Mutating a nanobody against a MarR family regulator

The surface this nanobody covers has a helical part, where hydrophobic side chains lie among arginines and a lysine, and a neighbouring stretch of loop. It belongs to a MarR family transcriptional regulator from Sphingomonadales, and the sequence may be just one domain of that protein.

Target: MTILDDVERFVSRLSPEPVCDDCIAEKLGLSVRQHANHKTRELAGSNGFERRKDPCSLCGGVTKLVIRRH

Starting nanobody: QVQLVESGGGLVQPGGSLRLSCAASGSLFHIFDRGWYRQAPGKQRELVAHITSGGTTNYADSVKGRFTISRDNAKNTVYLQMNSLKPEDTAVYYCNEDPTIVTPDGRKELKPVSSWGQGTQVTVSS

Modelled complex:
Amino acid sequence: MTILDDVERFVSRLSPEPVCDDCIAEKLGLSVRQHANHKTRELAGSNGFERRKDPCSLCGGVTKLVIRRH
Amino acid sequence: QVQLVESGGGLVQPGGSLRLSCAASGSLFHIFDRGWYRQAPGKQRELVAHITSGGTTNYADSVKGRFTISRDNAKNTVYLQMNSLKPEDTAVYYCNEDPTIVTPDGRKELKPVSSWGQGTQVTVSS
């Protein structure tokens, strides 16, 4: 399983809840070099994935760069 | 799709003990929070115990001090140790993958999968 596959599966399991890049990195144990934001940007715009600034459903942060799958 | 298999139920006398197991499949199941639920005949399914991926536990008031939830991430298995069992604990027990989310108003909610396993029957009777 690739890092992209793990991010996709994690976000999809929590659908439709928005989750921020930081929480994704923390939960999946991603290093700085694995760049959660690159993976979420790659997912966004297809297959129901959307990125924007919104509250994160995991940490509760009110203005986060989040991704969700509709 | 998440696959959850409950086991370890049985018939036990009041005051007895049982240990339930929940085997989960999939590459990310150790990342998610886990919970045990129970449903007695004619009643709604209720949360019994919950454990986060980080190991923080929460229990229904009716089982505090008697039940212990634990997890073994290497085996993708969640356990429920049930001690001092009472007839009121008689139910089918189900496990679930139920991460905690924070709603916009700041409240915490569990998000279990909608596809439940068959469960494991626990009967406490003399």

All structures and binding effects here are computed by a model, and none is measured. Numbering runs sequentially along each chain, without an antibody scheme. Mutations are always in the binder, and each candidate is made from and compared with the template, meaning the best design so far.

At the start, the binder's CDR1 lies over target Arg9, Phe10 and Lys27, while its CDR3 runs from target Arg13 and Leu14 to the loop around Ser57.

1. The combination G26N, T100A and V102S is predicted to be very harmful to binding. In the template, binder Gly26 grazes target Arg9, and binder Thr100 grazes target Ser57 and Leu58. Binder Val102 makes a main-chain hydrogen bond with target Ser57 and rests against Gly60. The candidate cannot be placed reliably on the target, so there are no new contacts to show which mutation is responsible.

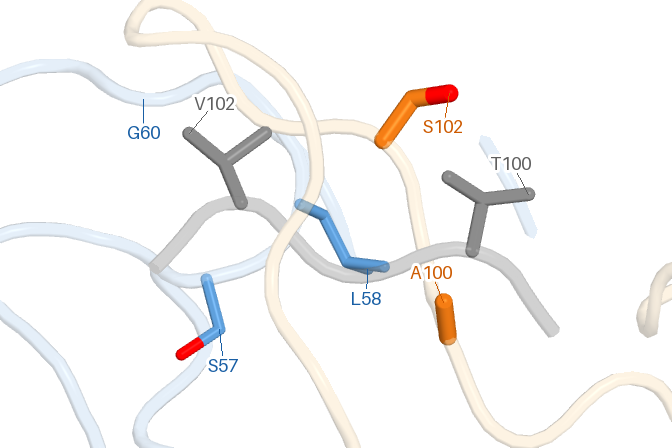
V102S and T100A laid onto the earlier design's pose near target Ser57, Leu58 and Gly60, with old side chains gray, new ones orange and target residues blue. In every panel, a dashed line is a polar contact in that particular model; the text follows the consensus of the predictions, so the two can differ.

2. Against the template, P99I with S114A ranks higher for predicted binding. Pro99 in CDR3 lies against target Arg13 and Leu14, whereas isoleucine reaches Phe10, Leu14 and Leu58. Position 114 has no lasting contact before or after, so the likely cause is a better hydrophobic fit at 99, though it is not tested alone. Binder Lys111 also gains a salt bridge to target Glu17, while binder Ser53 loses its hydrogen bond to target Lys27. Both mutations are carried forward.

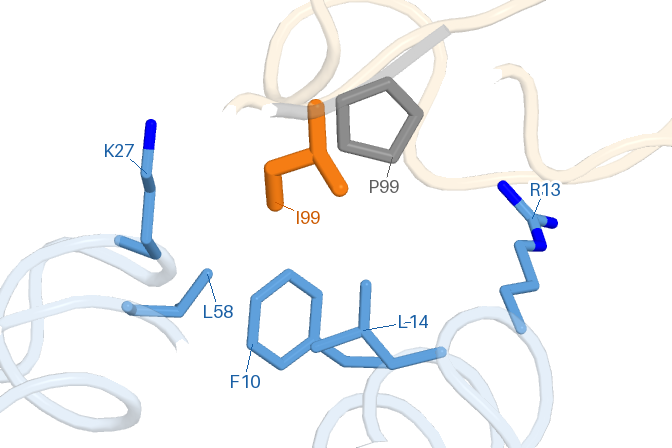
P99I among target Phe10, Arg13, Leu14, Lys27 and Leu58.

3. The CDR1 mutations G26Q, S27Y and L28E are about neutral for predicted affinity. Gln26 loses the glycine's light touch on target Arg13, and Tyr27 gives up hydrogen bonds to target Arg9 and Arg13. Glu28 abandons the leucine's contacts with target Asp6, Arg9, Phe10 and Arg13. Binder Phe29 now covers target Asp6 and Arg9, which may compensate. The template stays.

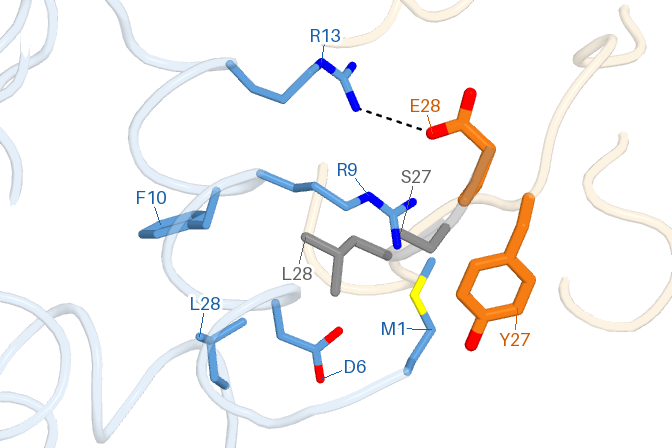
L28E and S27Y beside target Met1, Asp6, Arg9, Phe10, Arg13 and Leu28.

4. If we introduce I99H and I101E, we expect much looser binding. Binder Ile99 sits among the hydrophobic target residues Phe10, Leu14 and Leu58, and binder Ile101 lies against target Glu17 and Ser57. The candidate has no dependable pose. Plausibly histidine is too polar for the first site, or glutamate is repelled by Glu17 at the second, or both.

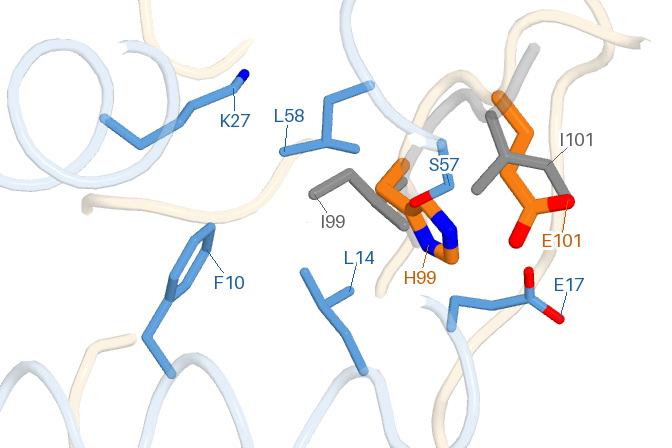
I99H and I101E with target Phe10, Leu14, Glu17, Lys27, Ser57 and Leu58.

5. V102Y is modelled as roughly affinity-preserving. Tyrosine keeps the backbone hydrogen bond to target Ser57 and extends the valine's contact with Gly60 to Leu58 and Cys59. That bond needs no particular side chain, which may explain the tolerance. The added contact brings no clear gain, so valine stays.

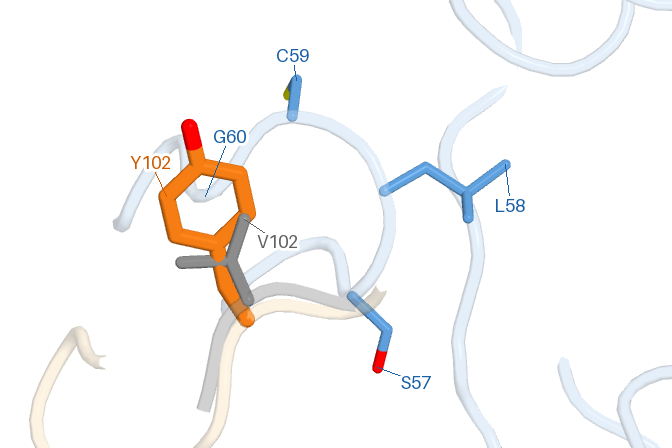
V102Y next to target Ser57, Leu58, Cys59 and Gly60.

6. The candidate with F32D and V102T is predicted to be a far weaker binder. In the template, Phe32 of CDR1 leans on target Phe10 and Arg13, and Val102 holds the target loop. No trustworthy complex emerges after the change. Threonine is close to valine in shape, so the stronger suspect is the swap of an aromatic ring for a small charged group beside Phe10.

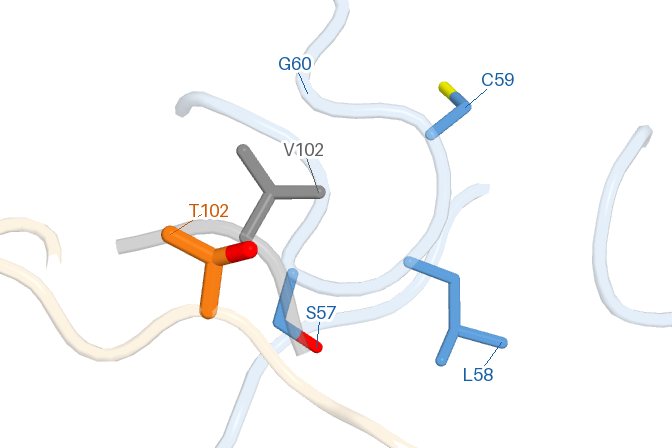
V102T by target Ser57, Leu58, Cys59 and Gly60.

7. For predicted binding, L28V is essentially inconsequential. The binder's leucine touches target Asp6, Arg9, Phe10 and Arg13, while the shorter valine only brushes Arg9. Binder Val113 picks up a backbone hydrogen bond to target Arg13. Together with candidate 3, this suggests that the leucine matters less than its contacts imply. The template is unchanged.

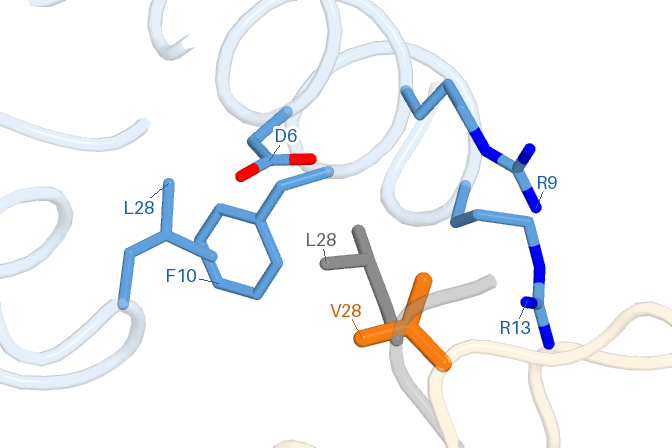
L28V facing target Asp6, Arg9, Phe10, Arg13 and Leu28.

8. Compared with the template, S27W, I31D and V102T together rank far lower for predicted binding. Trp27 trades hydrogen bonds to target Arg9 and Arg13 for contact with Met1, Asp6 and Arg9. Binder Ile31 nestles against target Phe10, Lys27 and Leu28, but aspartate hardly reaches even Lys27, and the binder's own Leu28 lets go of target Asp6 and Phe10. Thr102 keeps the valine's contacts. Lost hydrophobic cover around Phe10 is a reasonable explanation.

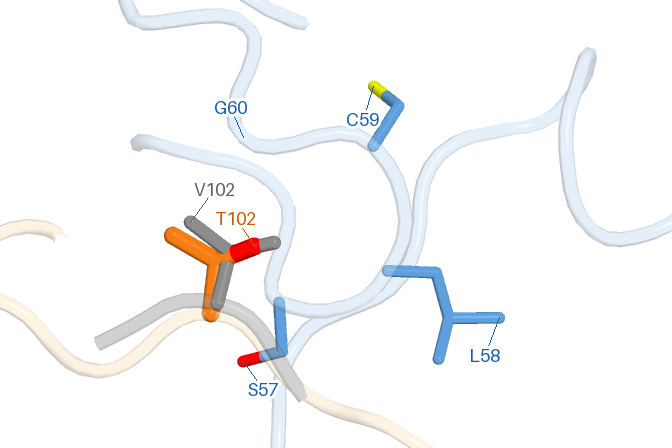
V102T alongside target Ser57, Leu58, Cys59 and Gly60.

9. The E109Y mutation enhances predicted affinity. Neither glutamate nor tyrosine makes a persistent target contact from this CDR3 position, so direct contacts do not explain it. Elsewhere, binder Val102 gains target Leu58 and Cys59 and binder Pro104 meets target Pro55, although binder Ile99 slips off target Phe10. The mutation may change how CDR3 settles on the target loop. This becomes the template.

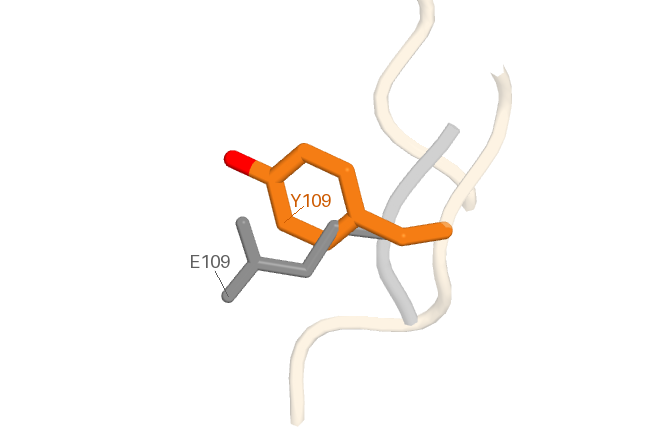
E109Y, with no target residue near enough to draw.

10. With S27G, I31V and T100L, the model gives tighter binding. The mutated positions keep their partners on the target: Gly27 bonds to Arg13 through the backbone, Val31 touches Phe10, Lys27 and Leu28, and Leu100 only skims Ser57 and Leu58. What changes is that binder Gly26 gains a backbone hydrogen bond to target Arg13, and binder Ile99 regains target Phe10. A more flexible CDR1 may help, but no single mutation can be credited. All three are carried forward.

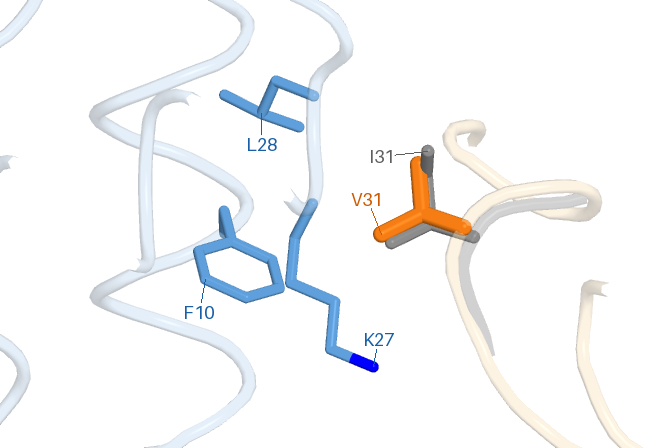
I31V against target Phe10, Lys27 and Leu28.

11. The set F32W, I101Y and Y109R is modelled as strongly affinity-lowering. Trp32 and Tyr101 keep their predecessors' contacts and each adds target Leu14, while Arg109 loses the tyrosine's faint touch on target Glu17. However, binder Val31 parts from target Leu28, binder Val102 from target Leu58, and binder Pro104 from target Pro55. The larger rings may crowd the interface, or removing Tyr109 may undo its earlier benefit.

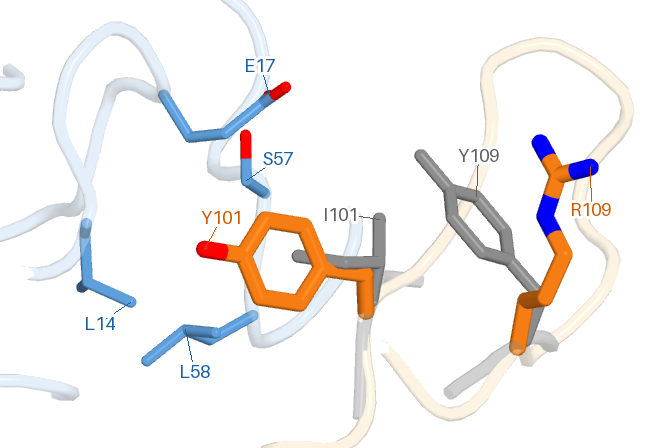
I101Y and Y109R with target Leu14, Glu17, Ser57 and Leu58.

12. Carrying G27E, E97D and I99E, the nanobody is expected to be a weaker binder. Glu27 touches target Met1 and Arg9, but the backbone bonds from binder positions 26 and 27 to target Arg13 disappear. Asp97 keeps the salt bridge to that arginine without the glutamate's packing. Glu99 forms a salt bridge with target Lys27 and stays on Leu14, but leaves Phe10 and Leu58. The new charge pair apparently cannot repay these losses.

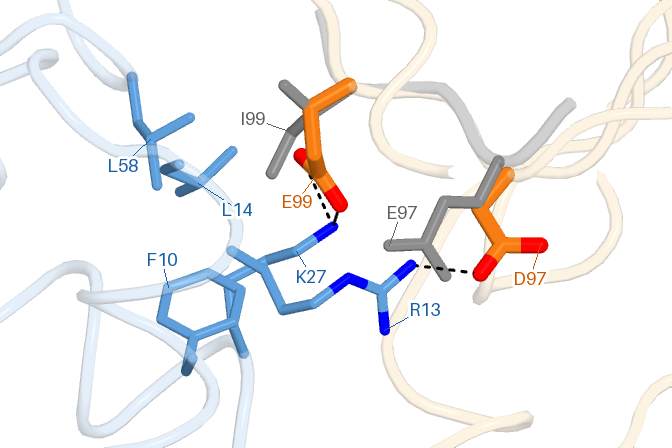
I99E and E97D amid target Phe10, Arg13, Leu14, Lys27 and Leu58.

13. E97D with V102L is harmful to computed binding. Leu102 reproduces the valine's contacts with the target loop. Asp97 again pairs with target Arg13 without lying along it, and binder Gly26 and Gly27 lose their bonds to that residue. Both candidates with Asp97 share these losses, hinting that glutamate's extra length helps position the arginine, though E97D is never isolated.

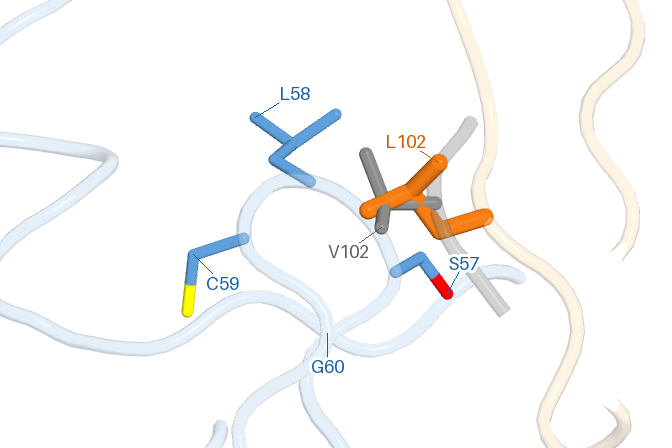
V102L near target Ser57, Leu58, Cys59 and Gly60.

14. Set against the template, G26Y ranks lower for predicted binding. Glycine's backbone hydrogen bond to target Arg13 gives way to a glancing contact. Glutamine is tolerated here in candidate 3, but that template has no such bond to lose. Glycine probably allows the backbone shape that this bond needs.

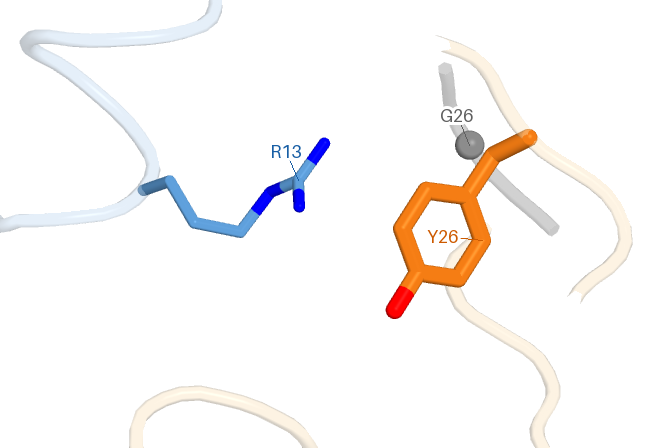
G26Y beside target Arg13.

15. Together, G26W, F32R and V102S greatly reduce predicted affinity. Trp26 loses the bond to target Arg13, and Arg32 retains neither of the phenylalanine's contacts with target Phe10 and Arg13. Ser102 keeps the main-chain bond to target Ser57 but no longer rests on Leu58, Cys59 or Gly60. The binder shifts position, and a new salt bridge from its Asp33 to target Lys27 does not rescue it. Any of the three mutations could contribute.

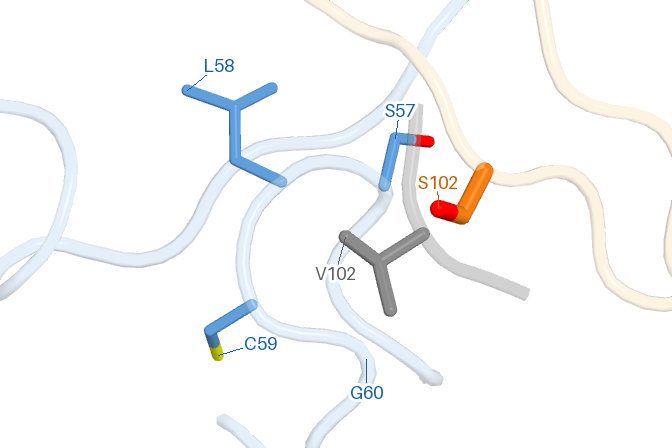
V102S with target Ser57, Leu58, Cys59 and Gly60.

16. If we introduce V102T alone, predicted binding holds about steady. Threonine keeps the bond to target Ser57 and the contacts with Cys59 and Gly60, and it swaps packing against Leu58 for a hydrogen bond to that residue's backbone. This suggests that the other mutations drive the losses in candidates 6 and 8. The template keeps valine.

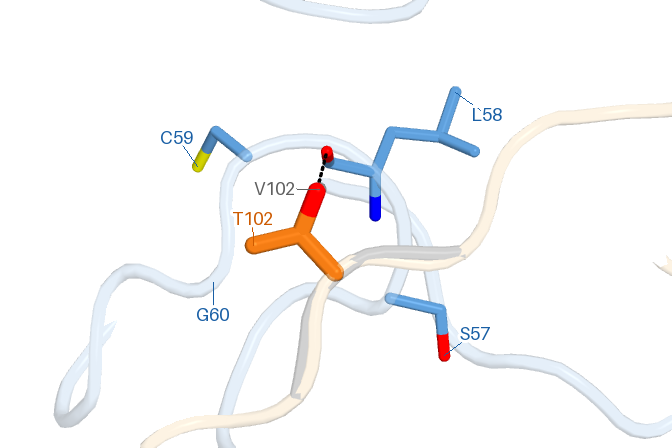
V102T at the target loop of Ser57, Leu58, Cys59 and Gly60.

17. I99F comes out of the model as affinity-lowering. The ring keeps target Leu14 and Leu58 but loses the isoleucine's contact with Phe10, and binder Arg34 ends up near the like-charged target Arg13. Hydrophobicity alone seems insufficient here, and the branched aliphatic shape probably fits better.

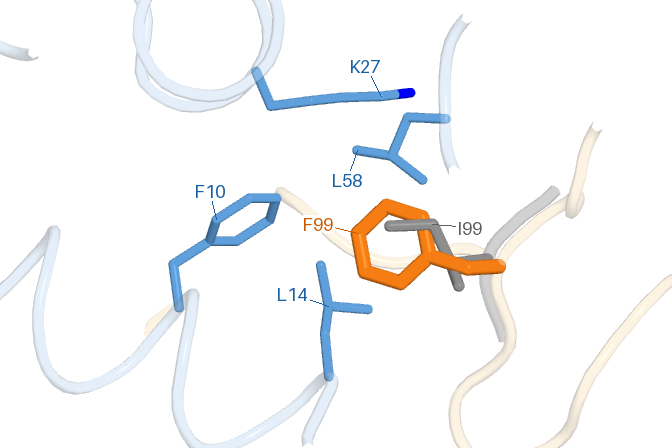
I99F surrounded by target Phe10, Leu14, Lys27 and Leu58.

The best design overall is candidate 10, carrying S27G, I31V, P99I, T100L, E109Y and S114A. Its modelled interface is confident, and it is predicted to bind far better than the starting nanobody.

Final nanobody: QVQLVESGGGLVQPGGSLRLSCAASGGLFHVFDRGWYRQAPGKQRELVAHITSGGTTNYADSVKGRFTISRDNAKNTVYLQMNSLKPEDTAVYYCNEDILIVTPDGRKYLKPVASWGQGTQVTVSS

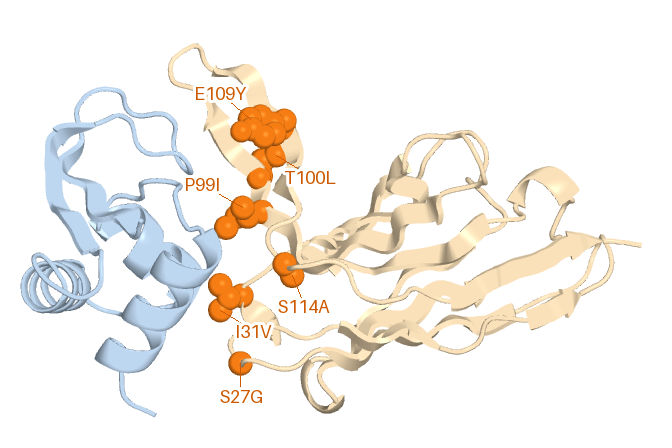
The whole final complex, with the target pale blue, the binder pale orange and side chains that differ from the start as orange spheres.

On this target, the predictions favor hydrophobic cover over Phe10, Leu14 and Leu58, supplied by binder Ile99, Phe32 and a small aliphatic residue at 31. They also favor surrounding target Arg13 with binder Glu97 and the backbones of Gly26 and Gly27. At the target loop, binder position 102 bonds to Ser57 through its main chain and accepts valine, threonine or tyrosine. Binder Ile101 and Lys111 meet target Glu17, and binder Tyr109 appears to help indirectly, while the binder's Leu28 looks replaceable.

The predictions argue against tyrosine at binder position 26 and phenylalanine at 99. With less certainty, because these mutations come in groups, they also disfavor charged or polar residues at 31, 32, 99 and 101, larger rings at 32 and 101, aspartate at 97 and serine at 102.